The target is Serine protease 1 from Streptomyces, possibly a single domain of it.

Target sequence: MEVVSKLNNKCLDVTDYKYVAGNPVQMWTCRQQTNQKWQFYSDSSLRAGGLCLTSAWGSGSNGSPVRLENCDGRAQQKWVLNSREDIVNPSADKCLDVVDVNRDSGARLQLWTCNGEAQQKWYAR

Starting antibody Fv, numbered sequentially along each of VH and VL: VH: QVQLLQSGAELVRPGSSVKISCKASGYTFTRTNMHWVKQRPGQGLEWIGQILIYRDVVHYNGNFRDKATLTADKSSSTAYMHLSSLTSEDSAVYFCARDDLDIFPLAYWGQGTLVTVSA VL: DIQMTQSPASLSVSVGETVTITCRASENIYNDLIWYQQKQGKSPQLLVYAASKLADGVPSRFSGSGSGTQYSLKINSLQSEDFGSYYCQHAYEVPFTFGAGTKLEIK

This is the structural model for those sequences.
């Protein structure tokens, strides 16, 4: 499925099609390509190409970069898309957020205190 | 090309304060974090804190919470560190460094600012 | 806070030798481990990030390895320009602490 931002109508995207640990994720124009295909798993992980969307910092502090890592079950890899259209990391109680409210392709993702604004609103299709 | 240019050396008396600047160029200032690092003469590196410039959010090393204040001026692309109540323990070189959000490590460093606290 | 225990504190070695510097984290840092080189009087320079990835322009004689709490920097066939100080740093959580450093002296 595609994960689409309500800020910019762009898709969550694996940068440069690189399915390696540490590779950044970005917002990019939706192209129905495999690097924009994500799946929620029963363990609450959100995965692309067998790798997990991960908040980098263990503390879950605001500004933690979001990137791909090997799936290892840690709390930073748990995500819930809720009825308020937030993608929440439950352990930090914080939201997936488009850095700098950047509407352009190439915008990076971070963990940030949920604030109800468009850069934190998502839908799956 | 990314450049971080720090203000010049400071010679100051105990009990005073100093404000060090770090002017950034060659990238979008608000889209990365600025870190500050202390190095006493002949000693190792000590992380002071970082400022998330977009929102003016600061994370401190607890050892520096009552010593350092990190700020930024978005209009001049300049980060600042204010050091208060200076003692001889504060005599050091202070670096600013920019992270790369994609890989974190402090890939770009300023040249350092020597602060000497002398009676 | 996560503590980084770096060893050895110093080494005296000859050109052409292979050296290994280690860092131990007080808890799992999930490969968020960085190595820096610092020449005397200069700013630190990035060598390795994500435990094992070489920064651009770093010679292939440098390599990083490790996982969990145990990490190493290896320098094969040491060159005269490799002298200086080496620091590890974790990037797993605030504060992002450094190891105490290793001074590498040649000849």
């Amino acid at each position: 499925m595609e994960v689409v931002s309500k800020l910019n109508n762009k898709c969550l995207d694996v940068t440069d099609y690189k399915y390696v640990a540490g590779n950044p994720v970005q917002m990019w124009t939706c192209r129905q390509q495999t690097n924009q295909k994500w799946q929620f798993y029963s363990d609450s992980s959100l995965r692309a190409g067998g790798l997990c969307l991960t908040s980098a910092w263990g503390s879950g502090s605001n500004g933690s970069p979001v990137r791909l890592e090997n799936c290892d079950g840690r709390a930073q890899q748990k995500w819930v898309l809720n009825s308020r259209e937030d993608i929440v990391n439950p352990s930090a109680d914080k939201c997936l957020d488009v850095v700098d409210v950047n509407r352009d392709s190439g915008a990076r993702l971070q963990l940030w205190t949920c604030n109800g604004e468009a850069q934190q609103k998502w839908y799956a299709r | 090309q990314v450049q971080l240019l720090q203000s010049g050396a400071e010679l100051v008396r105990p009990g005073s304060s100093v404000k060090i600047s770090c002017k950034a160029s060659g990238y979008t200032f608000t889209r990365t974090n600025m870190h500050w690092v202390k190095q006493r003469p002949g000693q190792g590196l000590e992380w002071i804190g970082q400022i998330l410039i977009y929102r003016d959010v600061v994370h401190y090393n607890g050892n520096f919470r009552d010593k350092a204040t990190l700020t930024a001026d978005k209009s001049s692309s300049t980060a600042y560190m204010h050091l208060s109540s200076l003692t001889s323990e504060d005599s050091a070189v202070y670096f600013c460094a920019r992270d790369d959000l994609d890989i974190f490590p402090l890939a770009y460093w300023g040249q350092g600012t020597l602060v000497t606290v002398s009676a | 806070d996560i503590q980084m225990t770096q060893s050895p504190a110093s080494l005296s070695v000859s050109v052409g030798e292979t050296v290994t510097i280690t860092c131990r984290a007080s808890e799992n840092i999930y490969n968020d481990l960085i190595w820096y080189q610092q020449k005397q009087g200069k700013s630190p320079q990035l060598l390795v990030y994500a435990a094992s990835k070489l920064a651009d322009g770093v010679p292939s004689r440098f390599s990083g390895s490790g996982s969990g709490t145990q990490y190493s920097l290896k320098i094969n066939s040491l060159q005269s320009e490799d002298f200086g100080s080496y620091y590890c740093q974790h990037a797993y959580e605030v504060p992002f602490t450094f190891g105490a450093g290793t001074k590498l002296e040649i000849k």

All structures and binding changes described here are computational predictions, not measurements.

## Round 1: VL E93D

VL E93D, in CDR-L3, strongly favors predicted binding. Glu93 only grazes the target's Gly58 and Ser59, whereas Asp93 nestles against Trp57, Gly58 and Ser59 and hydrogen-bonds to both the backbone and side chain of Ser59. One methylene shorter, aspartate probably holds its carboxylate at a better distance from this loop. An unfavorable approach between VL Asp32 and the target's Glu69 also disappears. The mutant becomes the baseline.

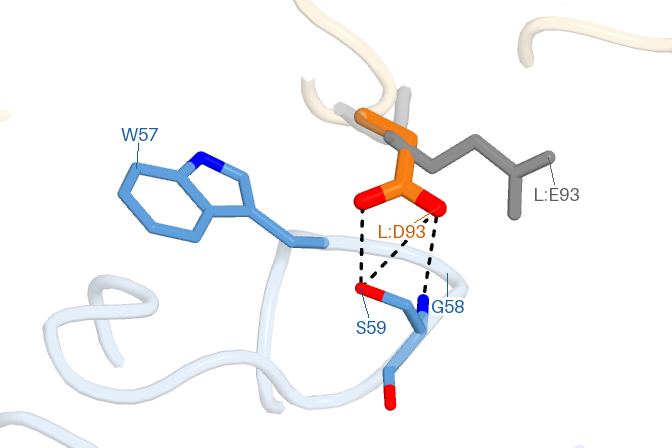
VL E93D beside Trp57, Gly58 and Ser59, with the old side chain gray, the new one orange and target residues blue. These views use one predicted model apiece and draw its polar contacts as dashes; the text follows the consensus of the predictions, so the two can differ.

## Round 2: VH L52N

With VH L52N in place, predicted binding falls sharply. In CDR-H2, Leu52 rests against the target's Trp112, but Asn52 makes no lasting contact. A polar amide is probably a poor substitute for leucine's nonpolar surface beside an indole ring. Although VL Val94 gains contact with the target's Trp57, the baseline keeps leucine.

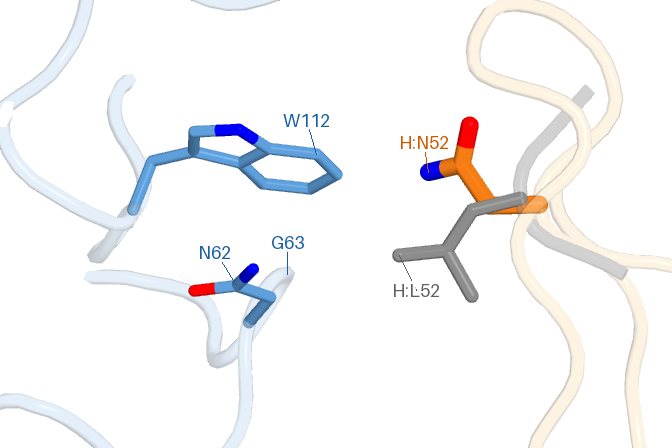
VH L52N with the target's Asn62, Gly63 and Trp112.

## Round 3: VL Y92H

Due to VL Y92H, the modelled interaction is severely undermined. Tyr92 of CDR-L3 lies against the target's Gly58, shares a backbone-to-backbone hydrogen bond with it, and also hydrogen-bonds to Gln76. The histidine mutant cannot be placed reliably on the target, so its contacts are unknown. The smaller ring may be unable to span both sites. Tyrosine stays.

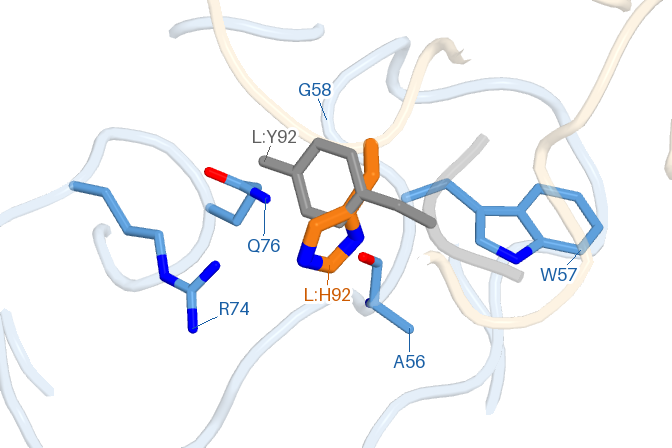
VL Y92H with the target's Ala56, Trp57, Gly58, Arg74 and Gln76.

## Round 4: VL A91I

VL A91I, also in CDR-L3, has a roughly neutral influence on predicted binding. Alanine and isoleucine both merely brush the target's Trp57, so the added bulk appears to find no useful surface. The baseline is unchanged.

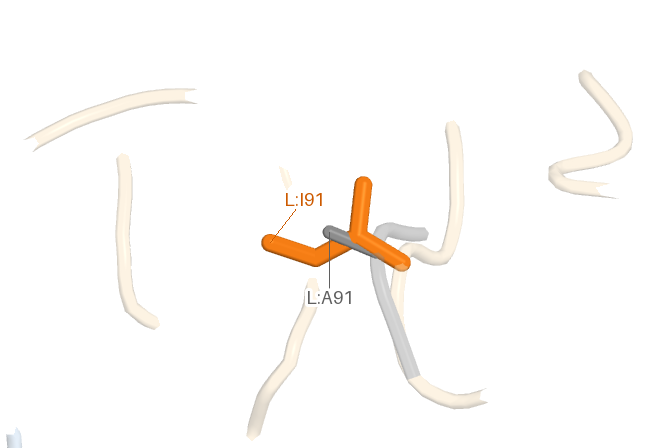
VL A91I, with no target residue near enough to be drawn.

## Round 5: VH L101I

With VH L101I in place, predicted binding stays about level. Leu101 of CDR-H3 has only a glancing contact with the target's Arg108, and Ile101 has no persistent one. Little seems to depend on this contact, and leucine is retained.

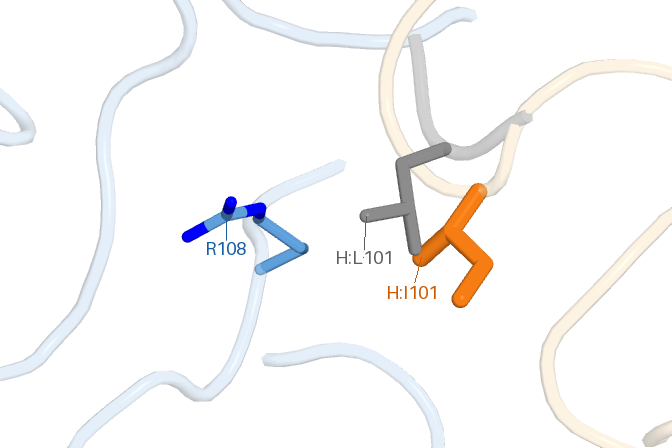
VH L101I near the target's Arg108.

## Round 6: VL Y30W

Due to VL Y30W, the modelled interaction is greatly weakened. Tyr30 of CDR-L1 lies against the target's Arg74, a typical partner for an aromatic ring. Trp30 keeps that contact, but the antibody settles into a different position. The larger indole may not fit the original arrangement, though the contacts alone do not explain the loss. The mutation is dropped.

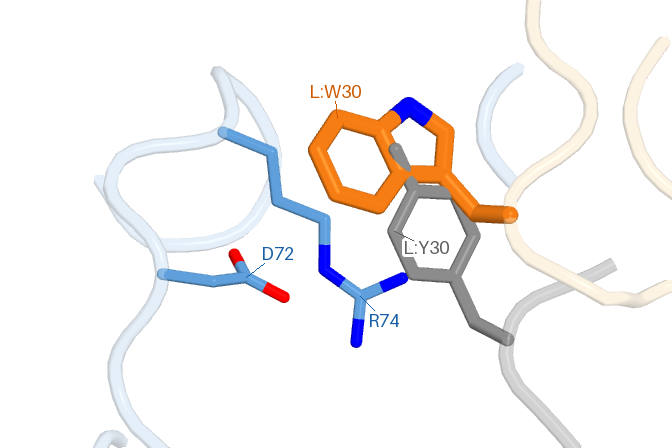
VL Y30W with the target's Asp72 and Arg74.

## Round 7: VH V57F

VH V57F, in CDR-H2, favors predicted binding. Val57 touches only the target's Trp112, while Phe57 reaches both Trp112 and Asn62, probably because its broad ring covers more surface. Elsewhere, VH Tyr54 gains a hydrogen bond to the backbone of the target's Asp100, and VL Val94 comes against Trp57. The new baseline carries VL E93D/VH V57F.

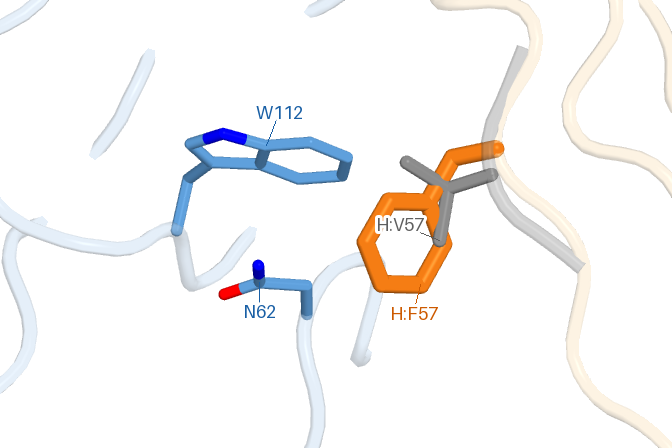
VH V57F with the target's Asn62 and Trp112.

## Round 8: VL V94A

With VL V94A in place, predicted binding falls. Val94 of CDR-L3 leans on the target's Trp57, which alanine seems too short to reach. VL Asp93 also loses Trp57, and VH Tyr54 loses its backbone hydrogen bond to the target's Asp100. A new hydrogen bond from VH Thr30 to Asp100 apparently does not compensate. Valine stays.

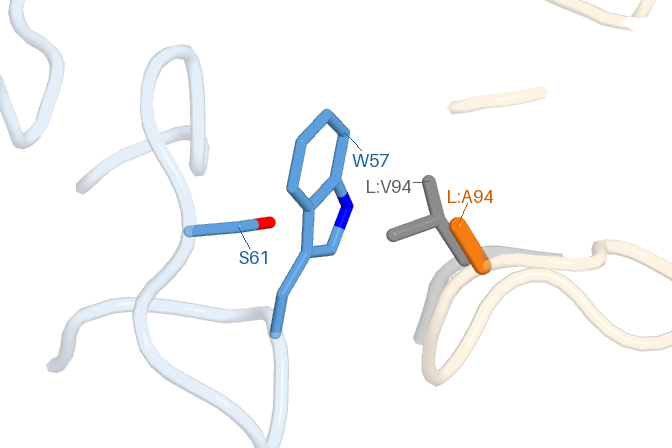
VL V94A with the target's Trp57 and Ser61.

## Round 9: VH F104M

Due to VH F104M, the modelled interaction is badly undermined. Phe104 of CDR-H3 has no consistent contact with the target, yet the methionine mutant yields no trustworthy binding orientation. Contacts do not explain this; the ring may support the loop's shape or the pairing of VH with VL. Phenylalanine is kept.

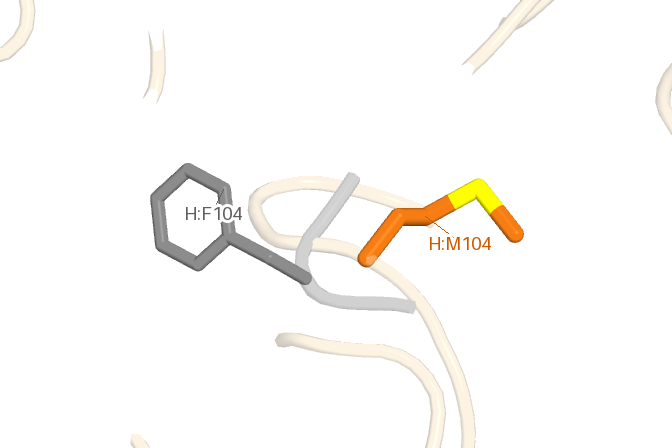
VH F104M, with the mutant laid onto the baseline's pose and no target residue close enough to be drawn.

## Round 10: VH H59S

VH H59S, in CDR-H2, disfavors predicted binding. His59 sits against the target's Trp57 and hydrogen-bonds to the backbone of Asn62; serine, probably too short, does neither. VH Tyr54 trades its Asp100 backbone bond for contact with the target's Val99 and a hydrogen bond to Gln110, and VL Lys53 gains a bond to the backbone of the target's Ala21. These gains appear insufficient, and histidine remains.

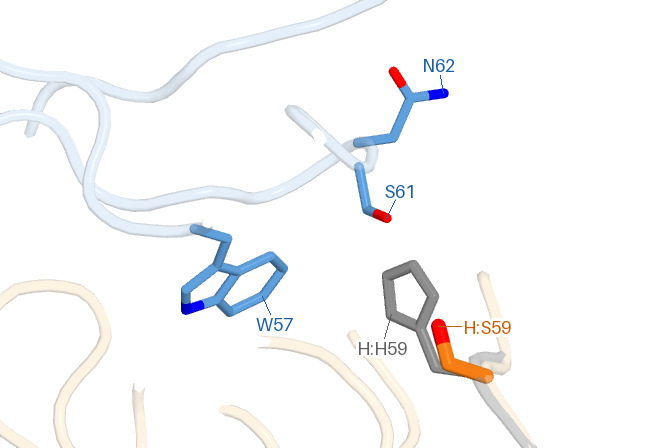
VH H59S with the target's Trp57, Ser61 and Asn62.

## Round 11: VH Y54H

With VH Y54H in place, predicted binding is essentially level. Tyr54 of CDR-H2 contacts the target's Asp100 and Val101 and hydrogen-bonds to the Asp100 backbone. His54 instead touches Val99 and Asp100 and bonds to Gln110. VH Thr30 and VH Arg31 add hydrogen bonds to the target's Asp100 and Asn102, respectively. One polar network seems to replace another of similar value, and the baseline keeps tyrosine.

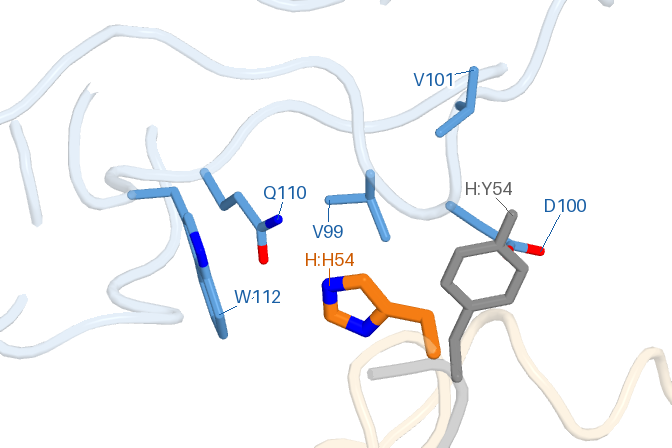
VH Y54H with the target's Val99, Asp100, Val101, Gln110 and Trp112.

## Round 12: VH F57M

Due to VH F57M, the modelled interaction is undermined. Methionine still meets the target's Asn62 and Trp112, but a flexible chain may fit them less firmly than a flat ring. The two contacts that arrived with Phe57, VH Tyr54 to the Asp100 backbone and VL Val94 to Trp57, disappear, while VH Tyr54 picks up the target's Val99 and VL Tyr92 settles against Gln76. Phe57 stays.

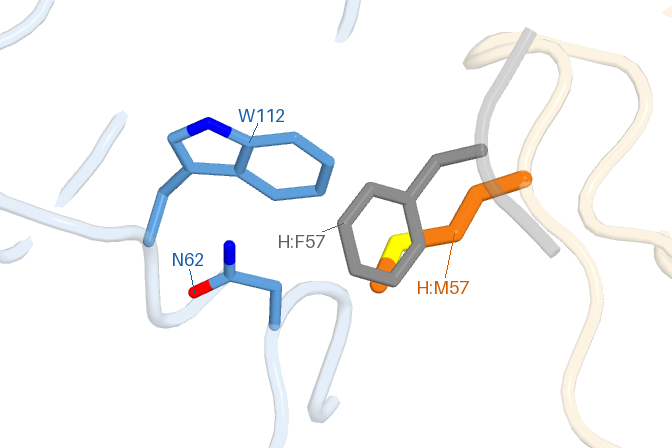
VH F57M with the target's Asn62 and Trp112.

## Round 13: VH F57N

VH F57N strongly disfavors predicted binding. Asn57 holds neither of the target residues that Phe57 covers, Asn62 and Trp112, and the antibody repositions. VH Arg55 loses its salt bridge to the target's Asp97, VH Tyr54 its bond to the Asp100 backbone, and VL Val94 its contact with Trp57. Together with valine and methionine, this suggests that the site prefers a large nonpolar side chain, especially a ring. The baseline stands.

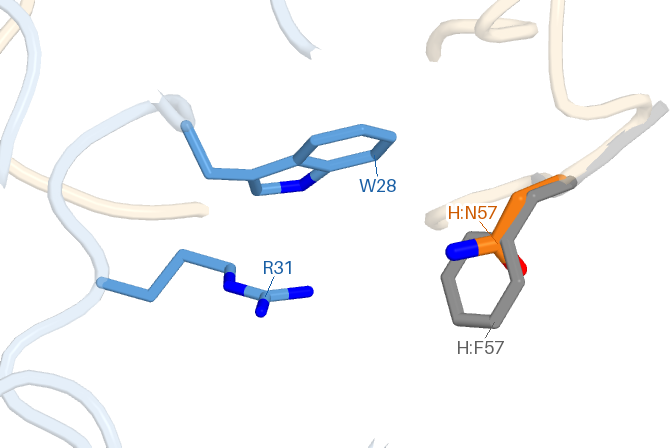
VH F57N, with the baseline antibody laid onto the new pose and the target's Trp28 and Arg31 drawn.

## Round 14: VH R55F

With VH R55F in place, predicted binding falls. Arg55 of CDR-H2 lies along the target's Trp112 and forms a salt bridge with Asp97. Phenylalanine preserves the Trp112 contact but offers no polar group, which may account for the decline. VL Val94 also loses the target's Trp57. Arginine is retained.

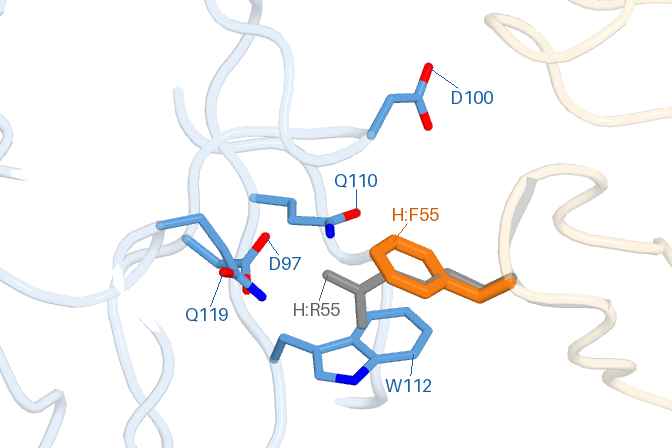
VH R55F with the target's Asp97, Asp100, Gln110, Trp112 and Gln119.

## Round 15: VH D102F

Due to VH D102F, contacts change, but the predicted strength of the interaction is largely undisturbed. Asp102 of CDR-H3 touches the target's Pro24 and forms a salt bridge with Arg108. Phe102 gives up both and lies against Arg108, perhaps substituting a cation–π interaction. VH Tyr54 exchanges its Asp100 backbone bond for contacts with the target's Val99 and Gln110, including a hydrogen bond to the latter, and VL Val94 loses Trp57. The baseline keeps aspartate.

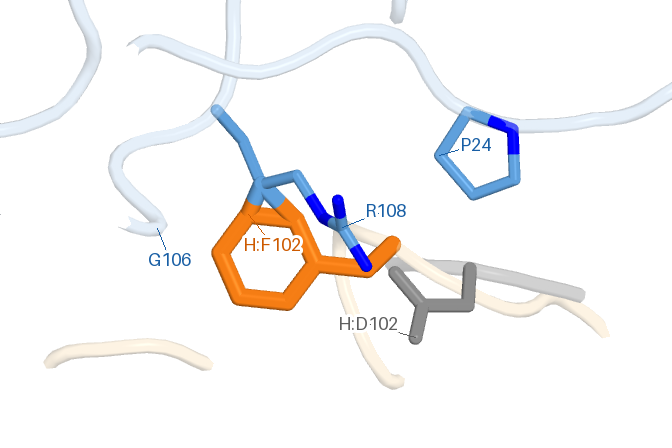
VH D102F with the target's Pro24, Gly106 and Arg108.

## Round 16: VH R55Q

VH R55Q has little influence on predicted binding. Glutamine keeps arginine's contact with the target's Trp112 and replaces the Asp97 salt bridge with a hydrogen bond to Gln110. VL Tyr92 comes closer against the target's Gln76, while VL Val94 loses Trp57, as it does with R55F. The comparison suggests that position 55 needs a polar tip more than a positive charge. The mutation is not carried forward.

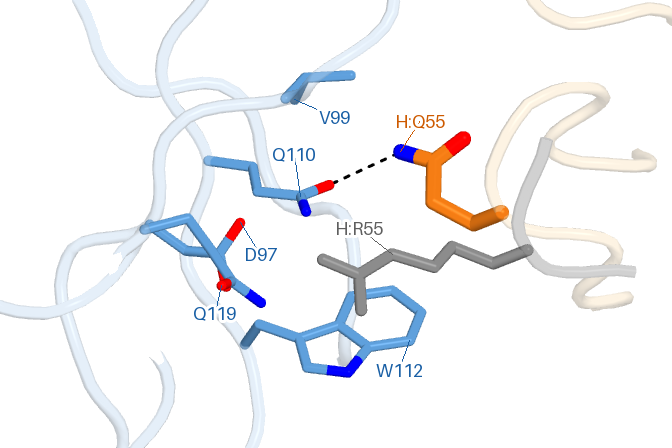
VH R55Q with the target's Asp97, Val99, Gln110, Trp112 and Gln119.

## Round 17: VL F96L

With VL F96L in place, predicted binding falls. Phe96 of CDR-L3 meets the target's Trp57, whereas Leu96 makes no sustained contact. Hydrophobicity alone seems insufficient without the reach and shape of the ring. Phenylalanine stays.

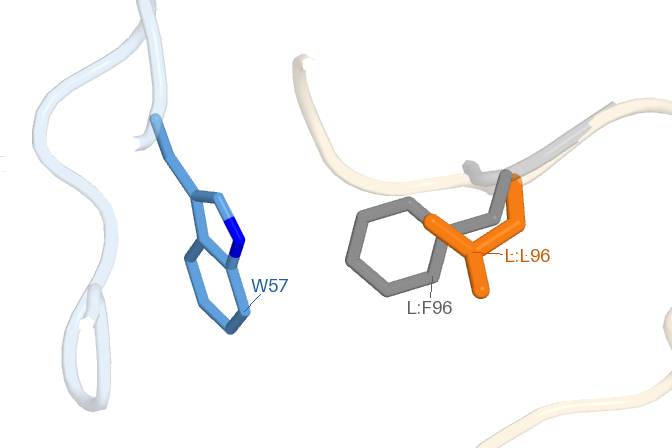
VL F96L beside the target's Trp57.

## The resulting design

The best design carries VL E93D/VH V57F. It is predicted to bind far better than the starting antibody, with a confidently modelled interface.

Final sequence: VH: QVQLLQSGAELVRPGSSVKISCKASGYTFTRTNMHWVKQRPGQGLEWIGQILIYRDFVHYNGNFRDKATLTADKSSSTAYMHLSSLTSEDSAVYFCARDDLDIFPLAYWGQGTLVTVSA VL: DIQMTQSPASLSVSVGETVTITCRASENIYNDLIWYQQKQGKSPQLLVYAASKLADGVPSRFSGSGSGTQYSLKINSLQSEDFGSYYCQHAYDVPFTFGAGTKLEIK

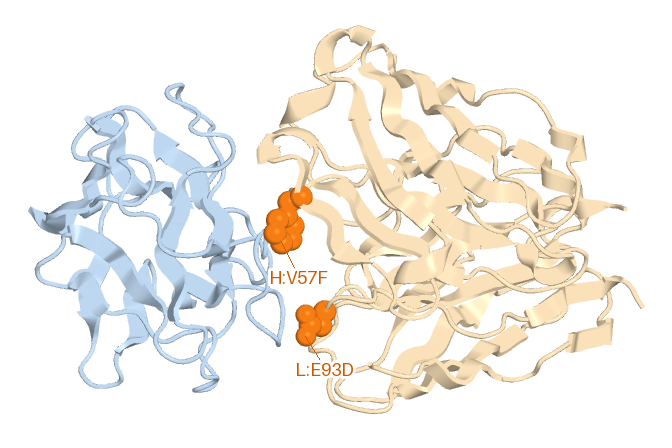
The whole final complex, with the target pale blue, the antibody pale orange and side chains that differ from the start as orange spheres.

The predictions favor a binder that covers two target tryptophans. At Trp112, they favor nonpolar leucine at VH 52, an aromatic ring at VH 57 that also reaches Asn62, and a long, polar-tipped residue such as arginine or glutamine at VH 55. At Trp57, they favor VH His59, VL Val94 and VL Phe96, each of which loses its contact when made smaller.

Along the target's Gly58 and Ser59, the preference is for a short hydrogen-bonding carboxylate at VL 93 and a tyrosine at VL 92 that extends to Gln76. Against Arg74, tyrosine is favored over tryptophan at VL 30. Salt bridges from VH Arg31 to the target's Asp100 and from VL Asp32 to Arg67 complete the interface, though their importance is untested. VH 54, 101 and 102 and VL 91 each tolerate the one substitution tried.

The predictions argue against small polar side chains at VH 52 and 57, a purely nonpolar one at VH 55, and trimming the residues around Trp57. They also favor keeping VH Phe104, which appears to matter without any lasting contact with the target.